# Mutations in a nanobody directed at elongation factor P

A leucine on a β-strand, in a site otherwise rich in threonine and arginine, marks the surface considered here on elongation factor P from Alphaproteobacteria. All structures and changes in binding are computed, and none has been checked by experiment.

Target sequence: MTHKTALLAACGLALFGAQAAHADDARDRIGTLPQGRYECGLPGDATGRAWVVDPAYNFTISSASRYISAEGKGTYLMTGRDVIFTRGPMKNMRMRRHASGLLQQVNAEGELGRLRCHRVGD

Starting nanobody: QVQLQESGGGLVQAGGSLRLSCVASGRTLRLDENVWFRQAPGKERKFVAAIVDDDTYYAESVKGRFTISRDNAKNTVHLQMNSLKPEDTAVYYCHSYSLESDSEYWGKGTQVTVSS

Computed backbone of the complex, before any changes:
């Protein structure tokens, strides 16, 4: 429920007396991924394929804290620019969110990996 | 309905410590993800720390200084804040998510002010 307009802080709005855009879950300024479907893929091989979709990694962000995948549902955190899947089939996956909105896998050493995901719709 | 209430905020000198608490009250409901956020004046609300089951997560700016913990018997989450800096000045909010209810819950916030 974090949004471009939800840059507003719920409690910050309460401090303004006249502002009331707080605590309304999705309007909050918490760091969350935009809701919707995400498709993931890998770079192609040396034989010329540019990008290979891997539907097994696809997921849907369904709320400020939840995701759904083909294998089940779970939760995530957005800890700044990193997304960490904390429960469910994707548990322990970590992704870096770039300014474009592109997500890129981060390996255990903190290095960017090959898997890339992007939001494709609702 | 679950209600979250923060306490333990206040004014402290730089280098000092505070311990925040977030108490969940109302009907008994398992809270599966527990998060502290903070919001400094004029800035976006930012992640501070989370505890999910036994796993803990920290923002880089607080790693090594802050510790999150949970007491399930008391439905209480704590944030121990050590080596406080003026940059830690903010309203601190607790947030919880329950898989059982598929709902998120927020506290009203507690002010932390760190003077130099």
């Amino acid at each position: 429920m974090t949004h471009k307009t939800a840059l507003l802080a719920a409690c910050g709005l309460a401090l303004f007396g006249a502002q009331a855009a707080h605590a309304d879950d999705a309007r909050d300024r918490i760091g969350t991924l935009p809701q919707g479907r995400y498709e993931c893929g890998l770079p192609g091989d040396a034989t010329g394929r540019a990008w290979v979709v891997d539907p097994a990694y696809n997921f849907t962000i369904s709320s400020a804290s939840r995701y759904i995948s083909a294998e089940g549902k779970g939760t995530y955190l957005m800890t700044g620019r990193d997304v960490i899947f904390t429960r469910g089939p994707m548990k322990n996956m970590r992704m870096r969110r770039h300014a474009s909105g592109l997500l890129q896998q981060v390996n255990a050493e903190g290095e960017l990996g090959r898997l890339r995901c992007h939001r494709v719709g609702d | 309905q679950v209600q979250l209430q923060e306490s333990g905020g206040g004014l402290v000198q730089a280098g000092g410590s505070l311990r925040l608490s977030c108490v969940a009250s109302g009907r008994t409901l398992r809270l599966d993800e527990n998060v502290w956020f903070r919001q400094a004046p004029g800035k976006e609300r930012k992640f501070v720390a989370a505890i999910v089951d036994d796993d803990t997560y920290y923002a880089e700016s607080v790693k090594g200084r802050f510790t999150i913990s949970r007491d399930n018997a008391k439905n209480t989450v704590h944030l121990q804040m050590n080596s406080l800096k003026p940059e830690d000045t903010a309203v601190y909010y607790c947030h919880s998510y329950s898989l059982e209810s598929d709902s998120e819950y927020w506290g009203k916030g507690t002010q932390v002010t760190v003077s130099s």

Numbering is sequential along each chain, and residues belong to the nanobody unless labelled as the target's. Each mutant is made from, and compared with, the best design so far.

## p.Glu33Asp, p.Ala50Pro, p.Asp53Pro and p.Asp102Glu

This mutant is predicted to be strongly deleterious and has no reliable pose. Originally, Glu33 (CDR1) and Ala50 (CDR2) rest against target Leu77, while Asp53 (CDR2) and Asp102 (CDR3) form salt bridges with target Arg87 and Arg66, respectively. Two prolines may distort CDR2.

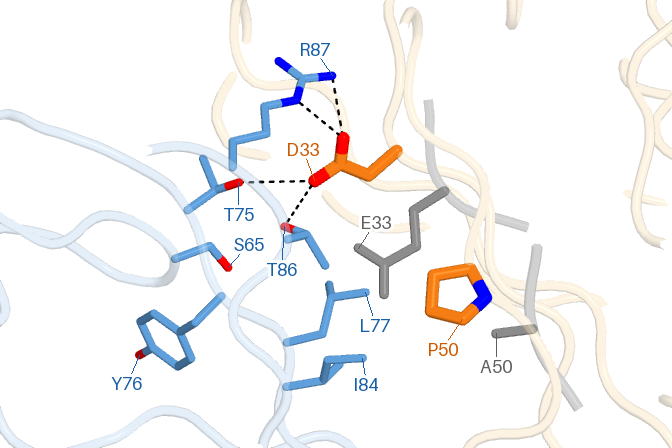
p.Glu33Asp and p.Ala50Pro near target Leu77, with old side chains gray, new ones orange and target residues blue. Only one of the repeated predictions is pictured each time, with dashes for its possible hydrogen bonds; the discussion ignores those that don't recur across predictions.

## p.Tyr57Arg

The calculation disfavors this mutation. Tyr57 in CDR2 covers target Leu77, Ile84 and Thr86, a largely nonpolar patch that probably suits a charge poorly, although the mutant cannot be placed reliably.

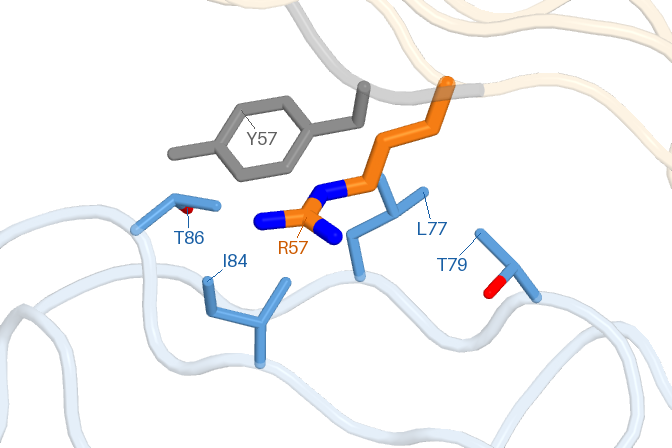
p.Tyr57Arg beside target Leu77, Ile84 and Thr86.

## p.Glu33Ala, p.Val52Asp, p.Tyr97Phe and p.Glu104Gln

Together these mutations are strongly disfavored, and their contacts are uncertain. They put a charge where Val52 meets target Thr86 and Arg87, and remove the hydroxyl from Tyr97 beside target Arg66 and Thr75. No single cause is isolated.

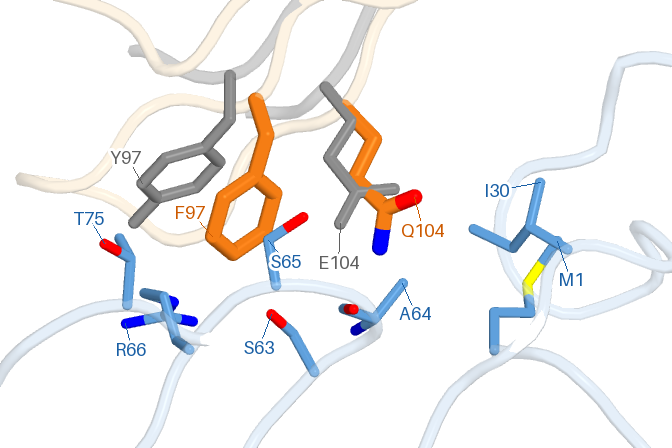
p.Glu104Gln and p.Tyr97Phe, overlaid on the earlier pose, near target Ser65 and Arg66.

## p.Asp102Trp

A large deleterious effect is predicted, with no dependable pose. Tryptophan cannot reproduce the salt bridge from Asp102 to target Arg66, so lost charge or added bulk may be responsible.

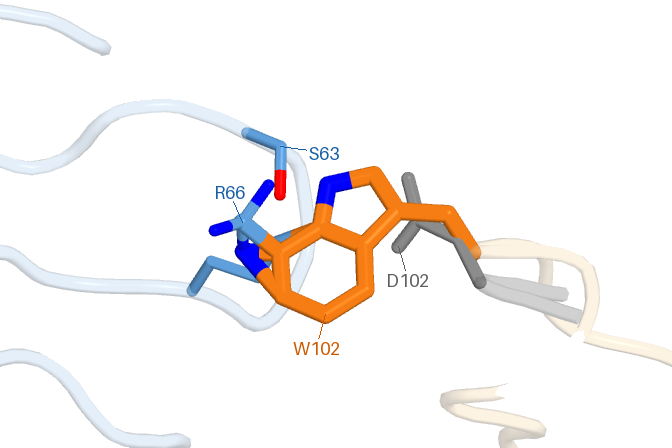
p.Asp102Trp beside target Ser63 and Arg66.

## p.Val52Pro, p.Asp53Phe, p.Leu99Ile and p.Asp102Glu

The calculation strongly disfavors this set and leaves its placement unresolved. Val52, Asp53 and Leu99 all contact target Arg87, so disturbing that cluster and its salt bridge is a plausible cost.

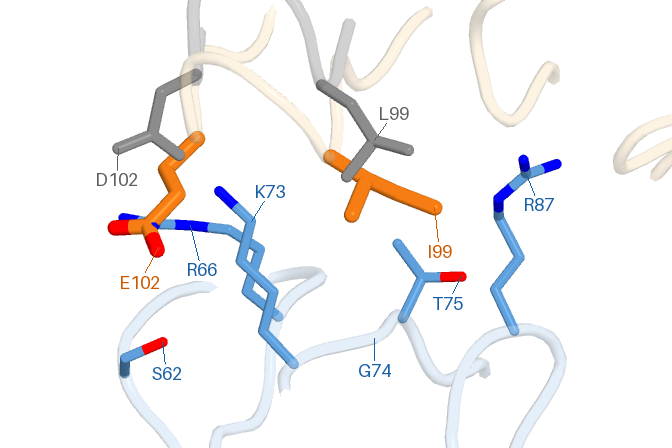
p.Asp102Glu and p.Leu99Ile, overlaid on the earlier pose, near target Arg66 and Arg87.

## p.Glu104Val

This mutation is predicted to be strongly beneficial and is carried forward. Glu104 in CDR3 contacts target Ala64 and hydrogen-bonds to target Ser65, whereas valine only grazes the alanine. The nanobody shifts, losing some packing on target Leu77 and Arg66, but new hydrogen bonds join Glu33 to target Ser65 and Thr86, and the Leu99 backbone to target Arg66. The benefit therefore seems indirect.

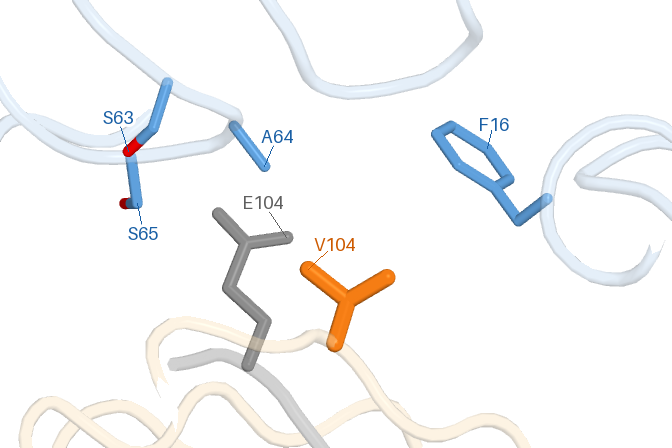
p.Glu104Val beside target Ala64 and Ser65.

## p.Glu33Gln, p.Val35Leu, p.Leu99Ser and p.Asp102Ser

This combination is strongly disfavored and yields no trustworthy pose. Small, neutral serines probably replace neither the packing of Leu99 on target Arg66 and Thr75 nor the Asp102 salt bridge.

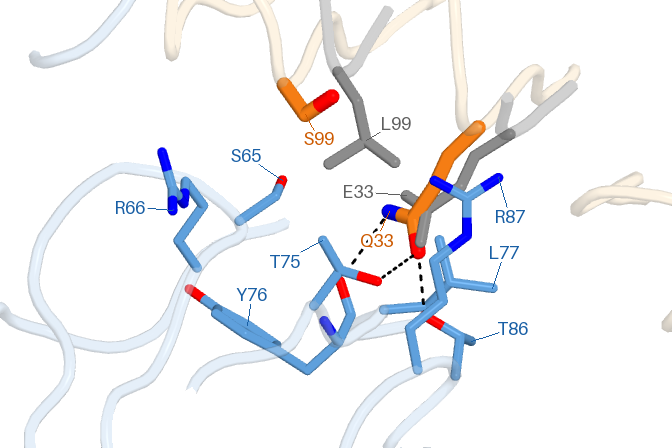
p.Glu33Gln and p.Leu99Ser near target Arg66, Thr75 and Thr86.

## p.Tyr57Phe

Removing the hydroxyl is predicted to be deleterious. Both rings lie against target Ile84 and Thr86, so the contacts do not explain the result.

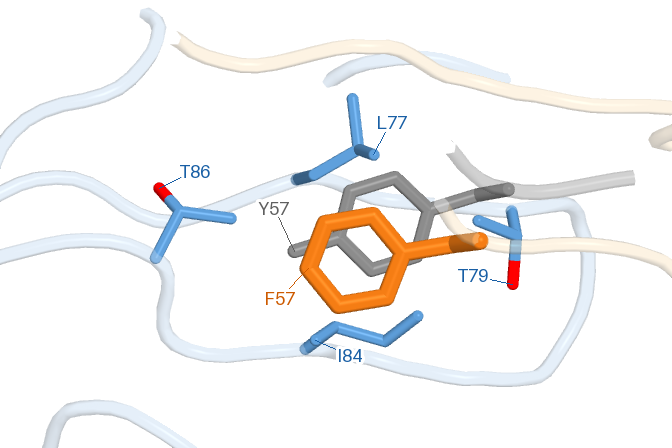
p.Tyr57Phe beside target Ile84 and Thr86.

## p.Tyr97His

Histidine is strongly disfavored at this CDR3 position. The hydrogen bond from Tyr97 to target Arg66 gives way to one with target Ser65, and the shifted nanobody loses the bond from the Asp32 backbone to target Arg87. The smaller ring may lack the necessary reach.

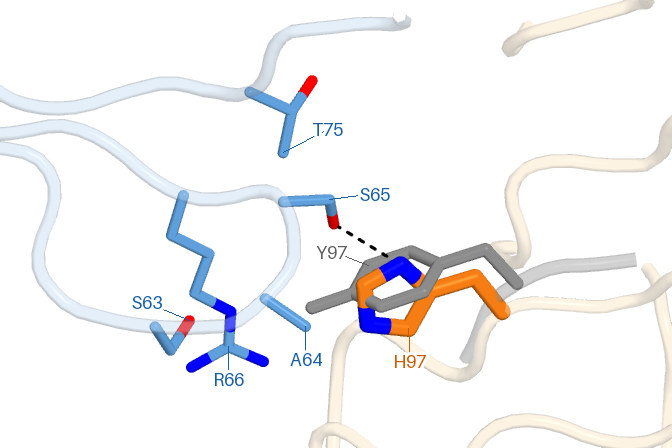
p.Tyr97His near target Ala64, Ser65 and Arg66.

## p.Leu99Asp and p.Asp102Glu

The pair is predicted to be strongly deleterious, even though both new acids form salt bridges with target Arg66. The packing of Leu99 on target Arg66 and Thr75 disappears, as does the Asp32 backbone bond. An extra charge pair apparently cannot compensate.

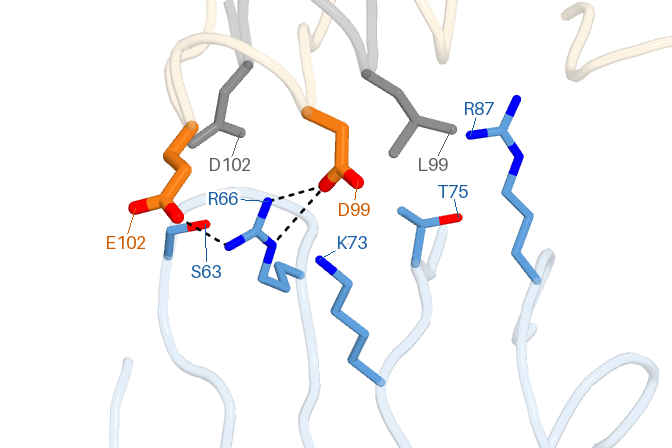
p.Leu99Asp and p.Asp102Glu near target Arg66 and Thr75.

## p.Thr28Ile, p.Arg30Tyr, p.Glu33Gln and p.Val104Glu

The calculation favors this mutant, and all four mutations are kept, including the return to Glu104. Gln33 retains hydrogen bonds to target Thr75 and Thr86, trades target Ser65 for the backbone of target Tyr76, and lies against target Leu77. An amide can both donate and accept hydrogen bonds, which may suit these strands.

Ile28 makes no lasting contact, and Tyr30 and Glu104 only brush the target. The pose also moves, restoring contact between Ala50 and target Leu77 and between Tyr97 and target Arg66, so credit cannot go to one mutation.

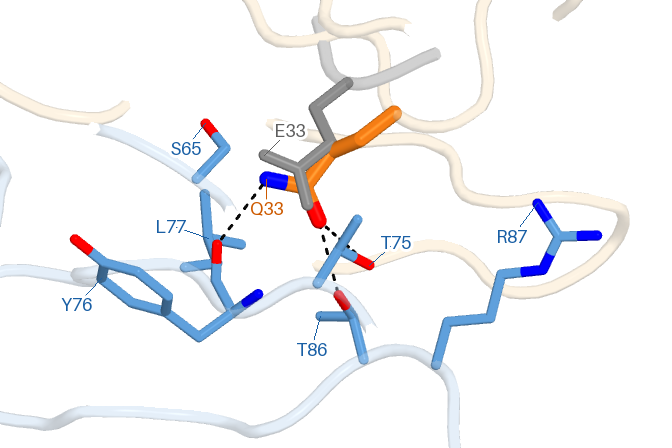
p.Glu33Gln among target Thr75, Tyr76, Leu77 and Thr86.

## p.His95Arg and p.Tyr97Leu

These mutations are predicted to be deleterious. Position 95 hardly reaches target Ser65 with either residue, while Leu97 lacks the tyrosine's contact with target Arg66. In the altered pose, new framework contacts seem not to offset reduced packing on target Leu77 and the lost bond from Gln33 to target Thr75.

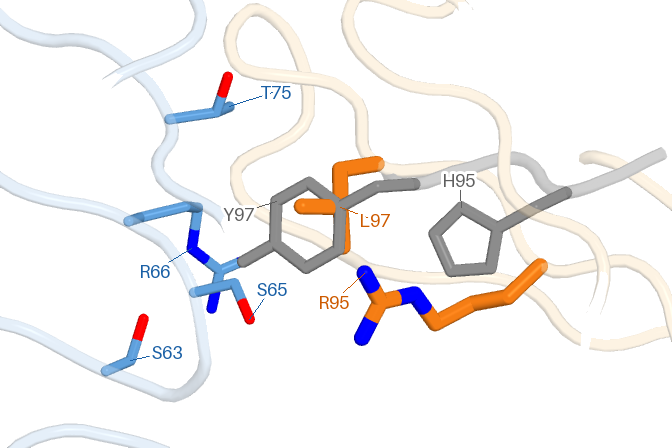
p.Tyr97Leu and p.His95Arg near target Ser65, Arg66 and Thr75.

## p.Tyr57Met

The calculation strongly disfavors methionine. It still meets target Leu77, Ile84 and Thr86, but the nanobody moves, gaining framework contacts while Ala50 leaves target Leu77. A flexible chain may seat CDR2 less well than a ring.

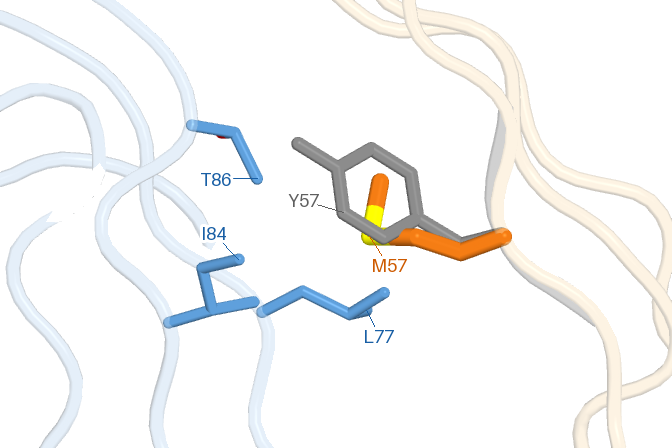
p.Tyr57Met near target Leu77, Ile84 and Thr86, with the old binder overlaid on the new pose.

## p.Tyr30Phe, p.Ala50Val, p.Val52Pro and p.Leu99Tyr

This mutant is predicted to be strongly deleterious and cannot be positioned with confidence. Larger residues may crowd the places where Ala50 meets target Leu77 and Leu99 meets target Lys73, Gly74 and Arg87. Proline may also strain CDR2.

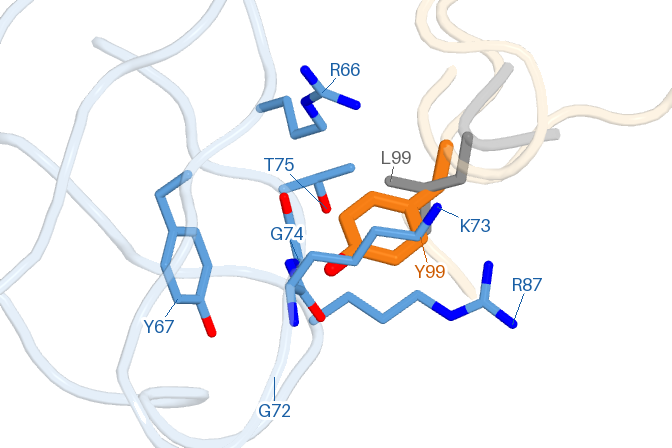
p.Leu99Tyr, overlaid on the earlier pose, near target Lys73, Gly74 and Arg87.

## p.Val35Glu and p.Tyr57Phe

The calculation disfavors this pair. Phe57 preserves the tyrosine's contacts. Val35 only skims target Leu77, whereas Glu35 presses against it and hydrogen-bonds to target Ser65. Partly burying a charge may cost more than that bond returns.

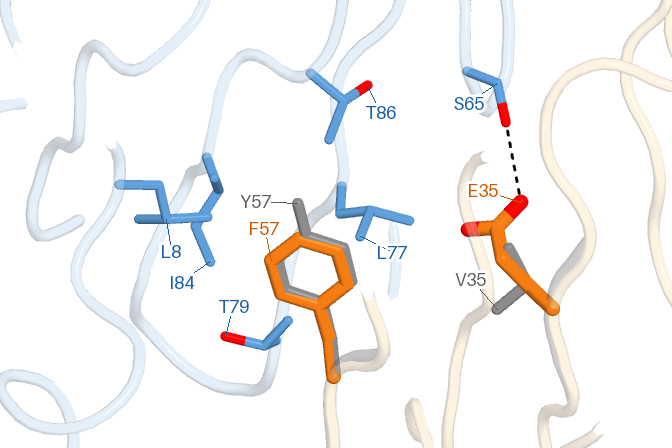
p.Tyr57Phe and p.Val35Glu near target Ser65 and Leu77, with the old binder overlaid on the new pose.

## p.Leu31Asn and p.Tyr57Phe

This pair is predicted to be beneficial, and both mutations are retained. Leu31 in CDR1 has no stable contact, but the Asn31 backbone hydrogen-bonds to target Arg87, and in the adjusted pose Tyr97 bonds to target Ser63. Phe57 covers the same patch as tyrosine. Because p.Tyr57Phe alone is disfavored in an earlier background, Asn31 is the likelier contributor, though it is not tested separately.

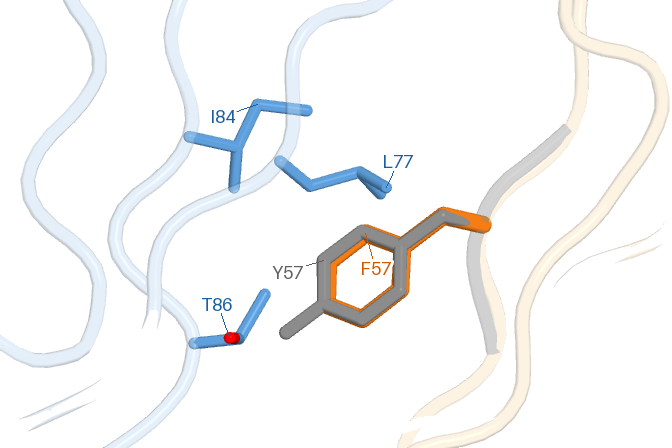
p.Tyr57Phe near target Leu77, Ile84 and Thr86, with the old binder overlaid on the new pose.

## p.Tyr30Trp, p.Asn31Met, p.Gln33Leu and p.Leu99Asn

The combined change is strongly disfavored. Leu33 touches target Ser65 and Thr75 but cannot make the glutamine's hydrogen bonds, and positions 30 and 31 disengage from target Arg87. Asn99 gives up the leucine's packing on target Arg66 and Lys73 to Thr75. Any of these losses may contribute.

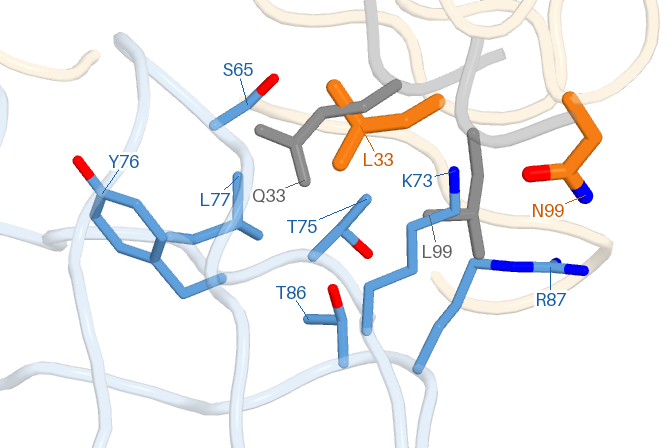
p.Gln33Leu and p.Leu99Asn near target Lys73, Thr75 and Thr86.

## p.Phe57Tyr and p.Leu99Glu

This mutant is predicted to be neutral and is not adopted. Contacts at position 57 are unchanged. Glu99 packs less widely than leucine but still meets target Thr75, and adds a salt bridge to target Arg87 and a backbone hydrogen bond to target Arg66. Gains and losses may cancel.

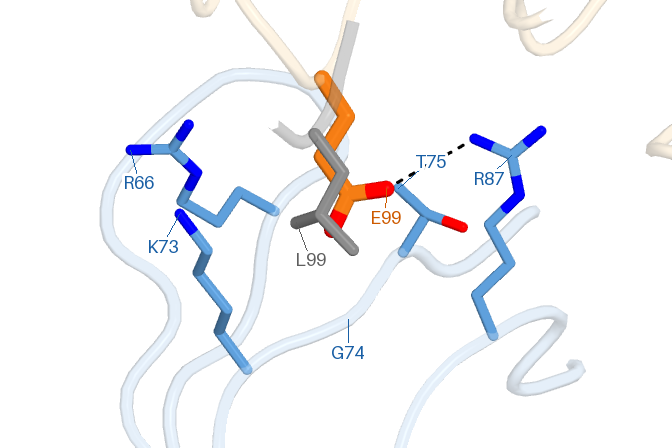
p.Leu99Glu near target Arg66, Thr75 and Arg87.

## The design with p.Thr28Ile, p.Arg30Tyr, p.Leu31Asn, p.Glu33Gln and p.Tyr57Phe

The best design overall is strongly favored over the starting nanobody by the calculation, and its interface is modelled with confidence.

Final sequence: QVQLQESGGGLVQAGGSLRLSCVASGRILYNDQNVWFRQAPGKERKFVAAIVDDDTFYAESVKGRFTISRDNAKNTVHLQMNSLKPEDTAVYYCHSYSLESDSEYWGKGTQVTVSS

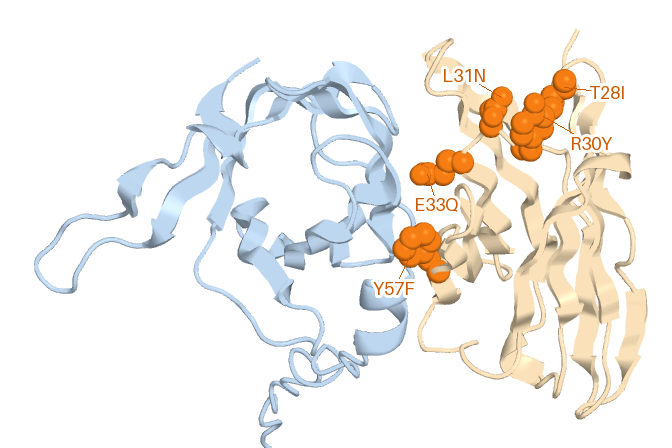
The final complex, with the target pale blue, the binder pale orange and side chains that differ from the start as orange spheres.

The predictions favor a hydrogen-bonding residue at position 33, here glutamine, facing target Thr75, Tyr76 and Thr86, and an aromatic ring at 57 over target Leu77 and Ile84. Around target Arg66 they favor Tyr97, an acidic Asp102 and a residue at 99 that reaches target Thr75: leucine, or perhaps glutamate.

The favored model also engages target Arg87 through Val52, Asp53 and the Asn31 backbone, and pairs Asp55 with target Lys91. Framework residues Phe37 and Arg45 to Phe47, never mutated here, hold target Asp25 and Asp28 to Ile30.

The predictions argue against arginine or methionine at 57, histidine at 97 and tryptophan at 102. Less certainly, because these occur only in combinations, they also disfavor prolines in CDR2, leucine at 33, a charge at 35 and short polar side chains at 99.